Researcher: The target is an aminoacyl-tRNA synthetase class I anticodon-binding domain-containing protein from Thermoleophilia: MDSDAPVRLARAREALAGVEPFDGDHVEAVLRTLPDELGVKGKQVFQPIRVAISGGTVSPGIFESLAALGRDESLARIDAALERAGSSAGATRGDA

The starting antibody Fv, numbered sequentially along each chain (H: heavy, L: light, target residues unprefixed): VH: EVQLLESGGGLVQPGGSLRLSCAASGFTFSSTAMSWVRQAPGKGLEWVSAITGKKGVTYYADSVKGRFTISRDNSKNTLYLQMNSLRAEDTAVYYCAKENFLTGPLDFWGQGTLVTVSS VL: DIQMTQSPSSLSASVGDRVTITCRASQSINDHLNWYQQKPGKAPKLLIYAASNLQSGVPSRFSGSGSGTDFTLTISSLQPEDFATYYCQQDKTDPLTFGQGTKVEIK

Predicted starting complex, target first:
Amino acid sequence: MDSDAPVRLARAREALAGVEPFDGDHVEAVLRTLPDELGVKGKQVFQPIRVAISGGTVSPGIFESLAALGRDESLARIDAALERAGSSAGATRGDA
Amino acid sequence: EVQLLESGGGLVQPGGSLRLSCAASGFTFSSTAMSWVRQAPGKGLEWVSAITGKKGVTYYADSVKGRFTISRDNSKNTLYLQMNSLRAEDTAVYYCAKENFLTGPLDFWGQGTLVTVSS
Amino acid sequence: DIQMTQSPSSLSASVGDRVTITCRASQSINDHLNWYQQKPGKAPKLLIYAASNLQSGVPSRFSGSGSGTDFTLTISSLQPEDFATYYCQQDKTDPLTFGQGTKVEIK
Repeated sequence: MDSDAPVRLARAREALAGVEPFDGDHVEAVLRTLPDELGVKGKQVFQPIRVAISGGTVSPGIFESLAALGRDESLARIDAALERAGSSAGATRGDA
Repeated sequence: EVQLLESGGGLVQPGGSLRLSCAASGFTFSSTAMSWVRQAPGKGLEWVSAITGKKGVTYYADSVKGRFTISRDNSKNTLYLQMNSLRAEDTAVYYCAKENFLTGPLDFWGQGTLVTVSS
Repeated sequence: DIQMTQSPSSLSASVGDRVTITCRASQSINDHLNWYQQKPGKAPKLLIYAASNLQSGVPSRFSGSGSGTDFTLTISSLQPEDFATYYCQQDKTDPLTFGQGTKVEIK
């Protein structure tokens, strides 16, 4: 996860909190707006989310995974990932 | 089914202009970053330009900056490449390609359109 | 710009052989490395993304490995339809850059 990923992940958390109904289509519609809003490419938004909810960088069904988890669990996993990023501030993971 | 179809290639003299189009279907075009990639005859692949979704932020290879303009019309699901001040080294097959919105790679490519710059 | 160097430029192999192609980046690209296959007269086709992830519909005999600067594409048992040119490509930073290609020919 790159050094700006926590900022993008926090914005995704905010966006997901307001999605209703919390299903694949509505989750997708909201998250697809974020790369343009943030001035980044799609993978820079979705890779941090994927890591937060599944622990890996590969998940072809991310919108379906978020919908299956539901809002509360999805946000809880994102919050846990943000806490890990905050507690390791200034640390490197050997991929940077 | 994702489909990308380039058109507008042809023979043009050095210094001339040409506009390529790429008709897209089978995915949410307006939120998907698009690229042009070219391949000179018998040579490798060279990325030319990219444009992001709705905001349309543009990127160019140094070799084409100032001469080429990428654009999109999201209401027509069409990507464009305006090529001005063409040079012999711009001779290539030009591919339209889409980024995978989630993972980033160029996951679908058109068939390509040939641009030949010759006197 | 990040230069991508492939090795070898070409190779000859028989059906059933294990084929290995390497790609080196001029600076670290973490895992932002894609592999494409191109047959004559056709557009490139994505095989591997993010260094090691198999694109949907790609046979499992294809695999990718590496991180940082050194990457490998492996075909575990070469098939007749695998004779093509293979390109690595980094998407860590713009401009996107490709390796020069590796042509795999039948022996």

Modeller: All structures and binding changes here are computed predictions, unconfirmed by measurement.

Researcher: In CDR-H3, H:Phe101 packs against Arg32, Pro35 and Phe46, and H:Leu102 against Phe46, Ile62 and Phe63. Is H:F101Q/H:L102D an upgrade?

Modeller: No, it's a predicted downgrade, so the starting design remains the baseline. No reliable pose emerges. Two polar side chains probably suit this largely hydrophobic patch poorly.

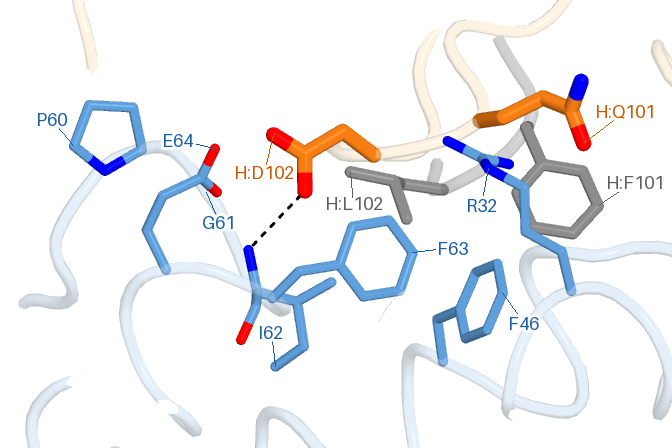
H:F101Q/H:L102D near Arg32, Phe46, Ile62 and Phe63, with old side chains gray, new ones orange and target residues blue. The close-ups each come from a single predicted structure, whose polar contacts are dashed; the text counts only contacts that most of the models share.

Researcher: L:Asp31 in CDR-L1 grazes Gln47. Does L:D31F bind more tightly?

Modeller: No, predicted binding is essentially unchanged, and the swap is set aside. The ring rests on Gln47 and Thr57, and the heavy chain gains contacts with Gly39, Lys41 and Gly42, but the extra contact brings no clear benefit.

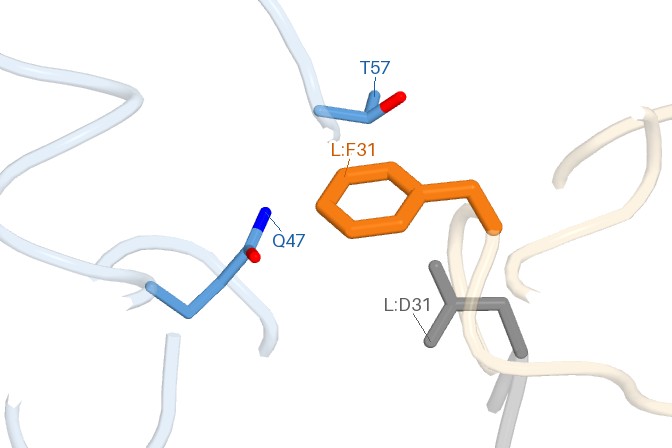
L:D31F beside Gln47 and Thr57.

Researcher: H:Ser31 in CDR-H1 hydrogen-bonds to Arg32, H:Thr52 in CDR-H2 brushes Asp36, and H:Phe101 lies on its patch. Would you expect H:S31R/H:T52H/H:F101W to destabilise the complex?

Modeller: Yes, it is likely destabilised, and the baseline stays. The pose is uncertain. Three larger side chains may crowd the site, and the new arginine could repel Arg32.

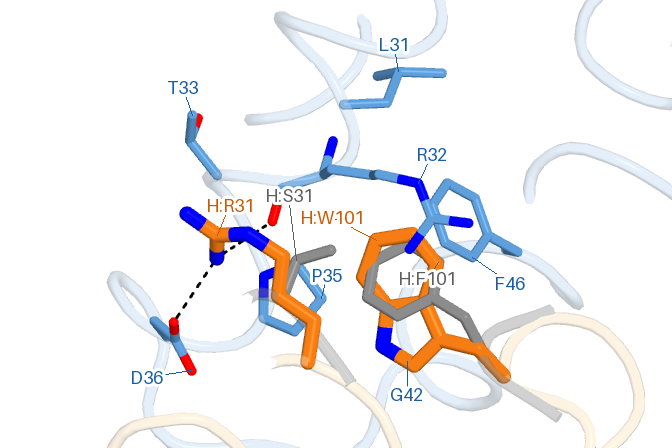
H:S31R and H:F101W near Arg32, Pro35, Asp36 and Phe46.

Researcher: Is H:T52Q/H:L102M worse at binding? It replaces the threonine skimming Asp36 and the leucine against Phe46, Ile62 and Phe63.

Modeller: Yes, it is predicted to be worse, so we drop it. There is no dependable pose. Flexible methionine may fit less snugly than leucine, though the glutamine could equally be responsible.

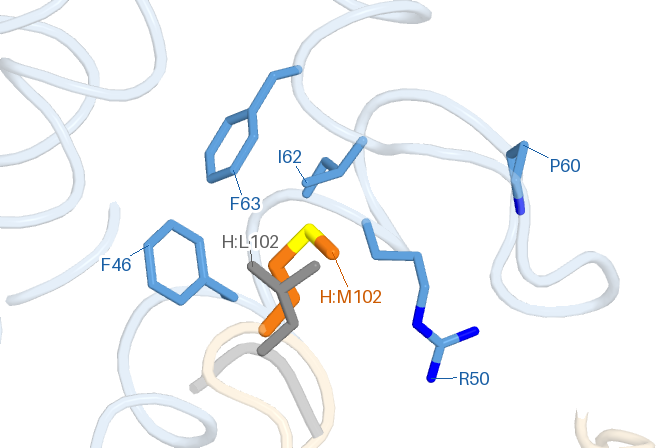
H:L102M near Phe46, Ile62 and Phe63.

Researcher: H:Gly53 in CDR-H2 only just reaches Asp36. Is H:G53H/H:F101Y, which also alters the ring on Arg32, Pro35 and Phe46, a poorer binder?

Modeller: Yes, a poorer one in the prediction, and it is discarded. Its placement is unclear. Tyrosine's hydroxyl may be awkward to bury, or the loop may need glycine's small size.

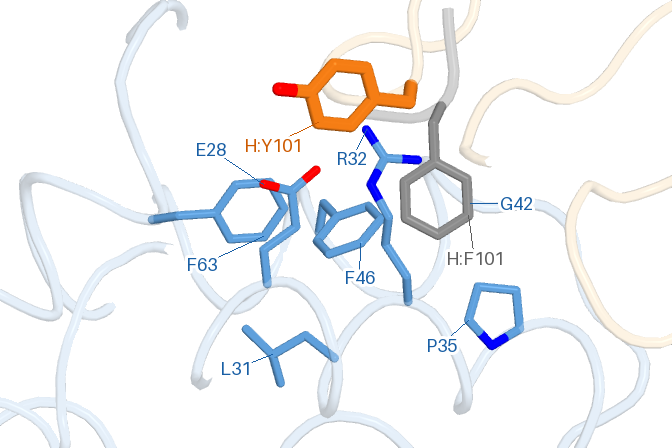
H:F101Y near Arg32, Pro35 and Phe46.

Researcher: At the same two positions, with the same contacts at stake, is H:G53V/H:F101M an upgrade?

Modeller: No, a computed downgrade with no convincing pose, so the baseline holds. Methionine is hydrophobic but lacks a flat ring, and valine restricts the backbone. Either could matter.

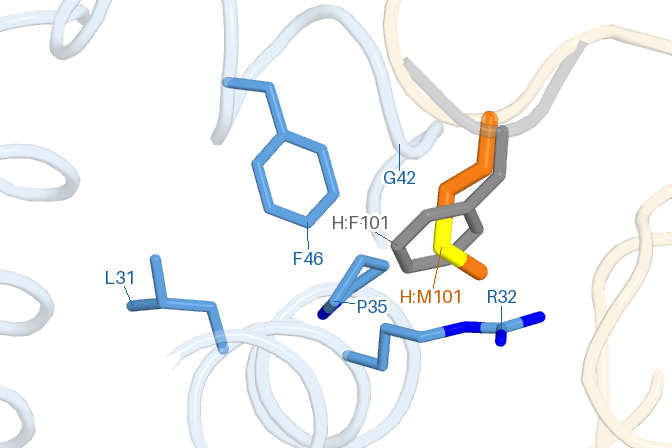
H:F101M near Arg32, Pro35 and Phe46.

Researcher: H:Ser31 bonds to Arg32, and H:Gly104 in CDR-H3 sits at the edge of Lys43. Does H:S31T/H:G104M bind more tightly?

Modeller: No, predicted binding is weaker, and neither swap is kept. The pose is unresolved. Threonine preserves the hydroxyl, so I suspect methionine's bulk near Lys43, but the two aren't separated.

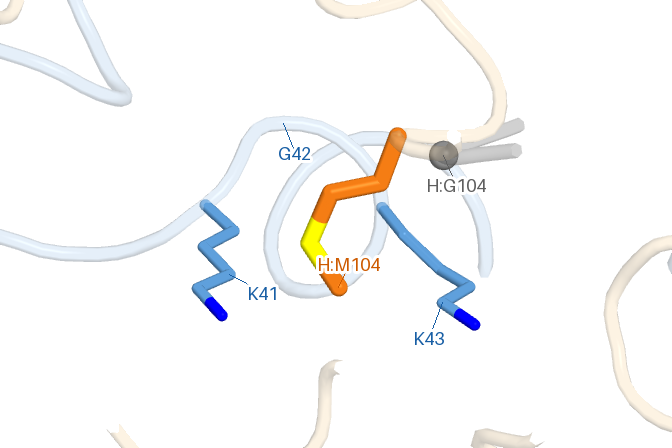
H:G104M near Lys41, Gly42 and Lys43.

Researcher: H:Thr103 in CDR-H3 lightly touches Lys43 and Arg50. Would H:T103N destabilise the complex?

Modeller: Yes, probably, so threonine stays. This single swap leaves no trustworthy pose, which such faint contacts don't explain. Asparagine may favor a different loop shape.

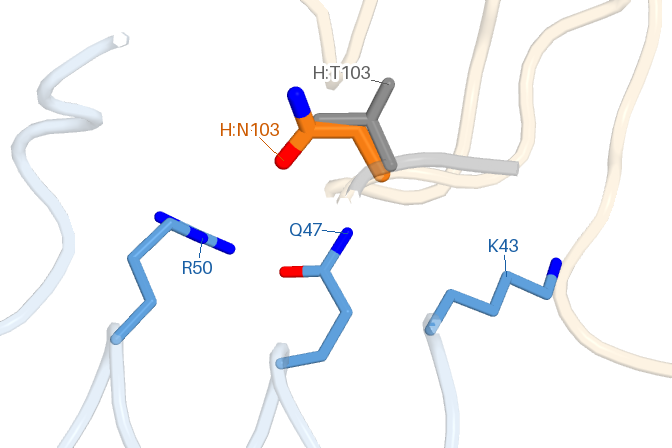
H:T103N near Lys43, Gln47 and Arg50.

Researcher: H:Lys55 in CDR-H2 packs against Asp36 and makes hydrogen bonds with it involving the backbones. Is H:K55S worse at binding?

Modeller: No, it is predicted to be better and becomes the baseline. Serine merely grazes Asp36 and Gly39, so the contacts don't account for the gain. Shedding a flexible, positive side chain may help at a site rich in lysine and arginine.

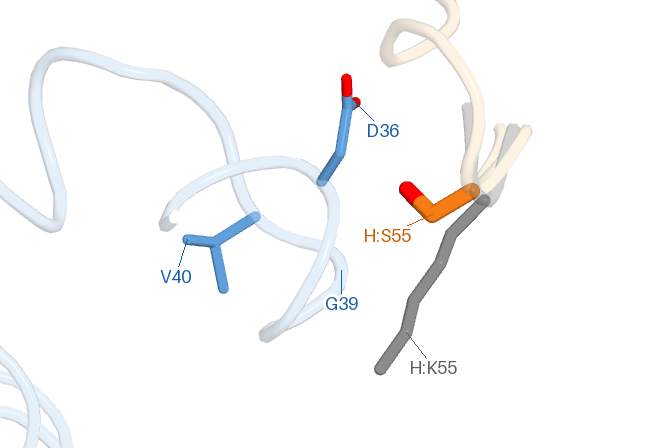
H:K55S near Asp36, Gly39 and Val40, with the two designs superimposed.

Researcher: H:Thr103 skims Lys43 and Arg50, and L:Lys92 in CDR-L3 skims Lys43. Is H:T103W/L:K92L a poorer binder?

Modeller: No, it is modelled as a better binder, and both swaps carry forward. Tryptophan lies against Arg50, while leucine has no lasting target contact. H:Ser55 now packs on Asp36, and L:His32 loses its hydrogen bond and packing with Lys43. An aromatic face suits arginine, and removing a lysine near Lys43 may ease repulsion, so either could contribute.

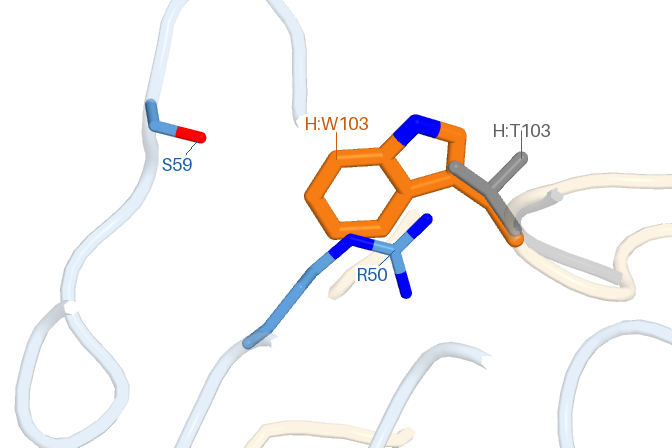
H:T103W beside Arg50 and Ser59.

Researcher: H:Gly53 brushes Asp36. H:Leu102 now packs against Phe46 and Phe63, with a backbone hydrogen bond to Arg50. Framework L:Tyr49 makes no steady contact. Is H:G53Y/H:L102D/L:Y49R an upgrade?

Modeller: No, it's a large predicted downgrade and is dropped. No credible pose remains. Placing a charge against two phenylalanines is a plausible cause, though the other swaps may add to it.

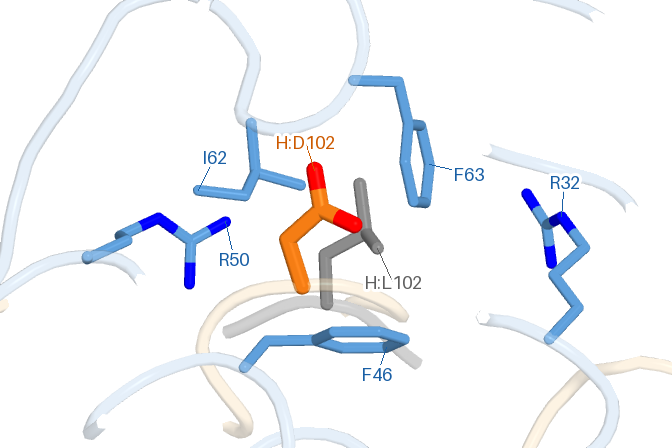
H:L102D near Phe46, Arg50 and Phe63.

Researcher: H:Phe101 contacts Arg32, Pro35, Gly42 and Phe46, and L:Asp94 in CDR-L3 forms a salt bridge with Lys41. Does H:F101Y/L:D94F bind more tightly?

Modeller: No, computed binding is far weaker, and the baseline stands. The pose is doubtful. Phenylalanine cannot make that salt bridge, and the tyrosine may carry its own cost.

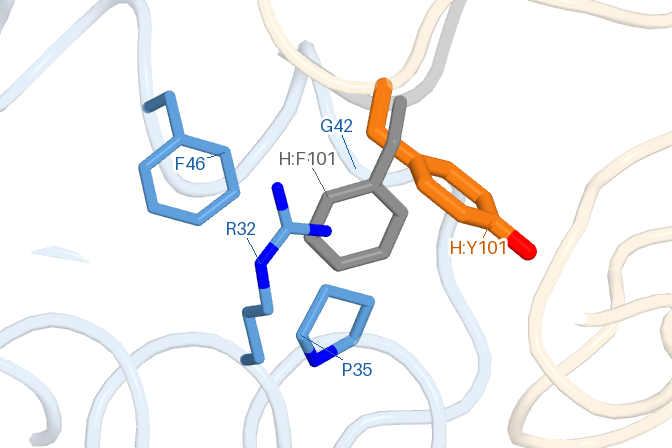
H:F101Y near Arg32, Pro35, Gly42 and Phe46, with the two designs superimposed.

Researcher: Would H:G53Y alone, replacing the glycine that grazes Asp36, destabilise the complex?

Modeller: Yes, that is expected, so glycine stays. Tyrosine packs against Pro35 and Asp36, and H:Trp103 gains Val58, but H:Thr52 loses its packing on Val40 and H:Ser55 its packing on Asp36. A side chain here seems to unseat its neighbours, which could also apply to the earlier histidine and valine.

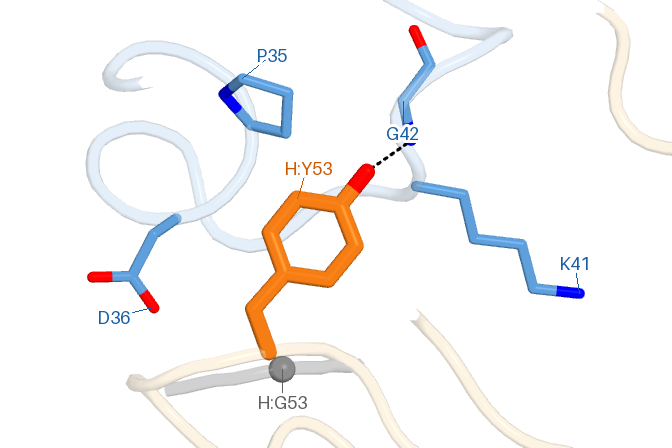
H:G53Y beside Pro35 and Asp36.

Researcher: H:Leu102 contacts Phe46, Phe63 and Arg50, L:His32 in CDR-L1 rests on Gln47, and L:Leu96 in CDR-L3 has no stable contact. Is H:L102I/L:H32D/L:L96S worse at binding?

Modeller: No, the prediction is better, and all three join the baseline. Isoleucine preserves leucine's contacts, aspartate forms a salt bridge with Lys43, and serine stays off the target. The new charge pair is an attractive explanation, but it isn't tested alone.

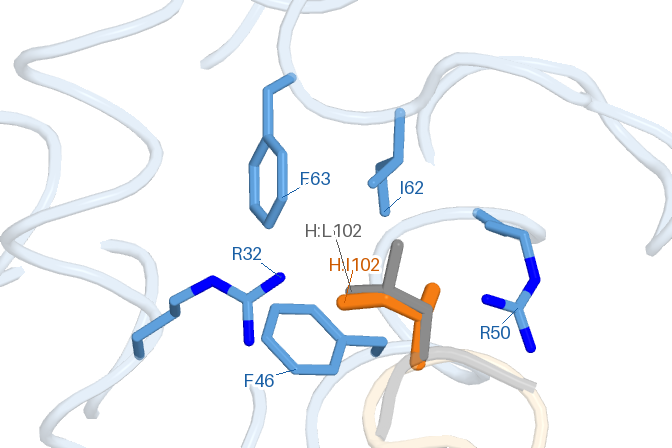
H:L102I near Phe46, Arg50 and Phe63.

Researcher: H:Gly53 still skims Asp36, while H:Ile102 packs against Phe46 and Phe63 and bonds to Arg50 through its backbone. Is H:G53Y/H:I102D a poorer binder?

Modeller: Yes, far poorer by prediction, so it is rejected. Tyrosine again meets Pro35 and Asp36, and H:Lys54 loses its packing on Asp36. Aspartate keeps the backbone bond and adds a salt bridge to Arg50, but gives up both phenylalanines. Tyrosine alone cost less on the previous baseline, suggesting that this bridge cannot replace the hydrophobic packing.

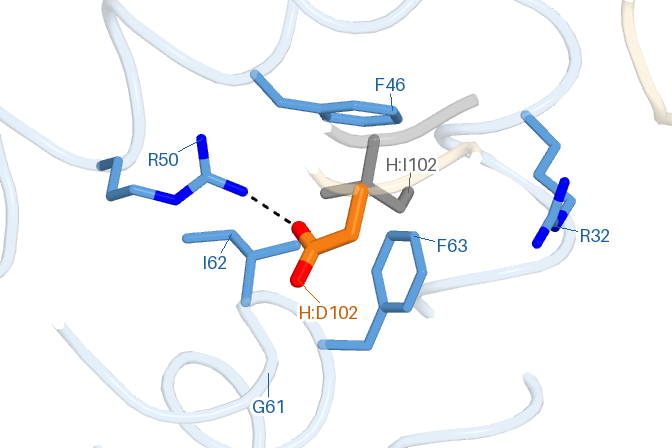
H:I102D near Phe46, Arg50 and Phe63.

Researcher: L:Asp31 now grazes Thr57, and L:Thr93 in CDR-L3 makes no consistent contact. Is L:D31F/L:T93S an upgrade?

Modeller: Yes, it's a predicted upgrade, and both are kept. Phenylalanine packs on Gln47, while serine makes no steady contact. L:D31F was neutral earlier, so the gain may depend on the serine or on intervening swaps, such as the neighbouring L:Asp32.

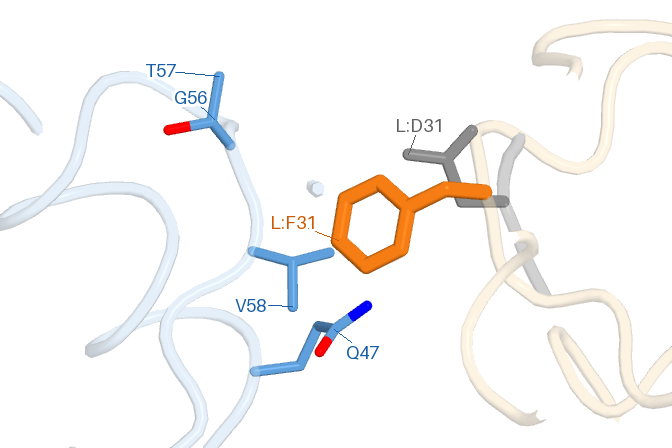
L:D31F beside Gln47 and Thr57.

Researcher: Which design comes out best overall?

Modeller: That one, carrying H:K55S/H:L102I/H:T103W and L:D31F/L:H32D/L:K92L/L:T93S/L:L96S. It is predicted to bind far better than the start, with moderate confidence in its interface.

Its sequences are: VH: EVQLLESGGGLVQPGGSLRLSCAASGFTFSSTAMSWVRQAPGKGLEWVSAITGKSGVTYYADSVKGRFTISRDNSKNTLYLQMNSLRAEDTAVYYCAKENFIWGPLDFWGQGTLVTVSS VL: DIQMTQSPSSLSASVGDRVTITCRASQSINFDLNWYQQKPGKAPKLLIYAASNLQSGVPSRFSGSGSGTDFTLTISSLQPEDFATYYCQQDLSDPSTFGQGTKVEIK

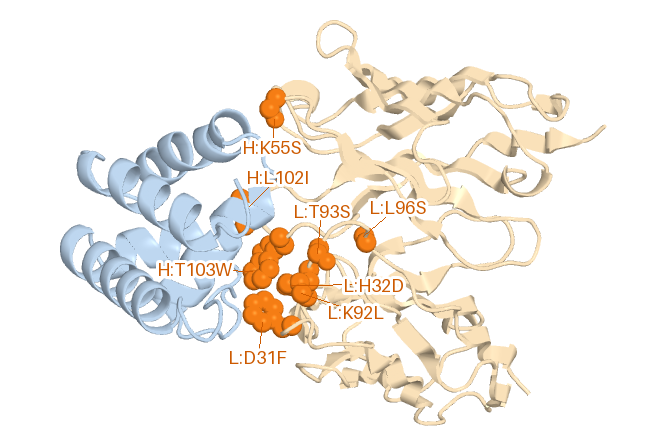
The whole final complex, with the target pale blue, the binder pale orange and side chains that differ from the start as orange spheres.

Researcher: What does this target want from a binder?

Modeller: The predictions favor a hydrophobic CDR-H3 flanked by acidic residues. H:Phe101 covers Arg32, Pro35 and Phe46. Every variant replacing it fares worse, though each carries other swaps too. H:102 suits leucine or isoleucine against Phe46 and Phe63, with its backbone bonded to Arg50. The best design also places aromatic rings at H:103, on Arg50 and Pro60, and at L:31, on Gln47.

The target's lysines take carboxylates: H:Glu99 and L:Asp94 pair with Lys41, and L:Asp32 and L:Asp91 with Lys43. In CDR-H2, glycine at H:53 and serine at H:55 are favored, alongside H:Lys54's backbone bond to Asp36 and the packing of H:Thr52, H:Val57 and H:Tyr59 along Gly39 to Lys41.

The predictions argue against bulk at H:53, aspartate at H:102 and asparagine at H:103, and less directly against giving up the salt bridge at L:94. Added contacts alone are a poor guide, especially when they come at the expense of neighbouring ones.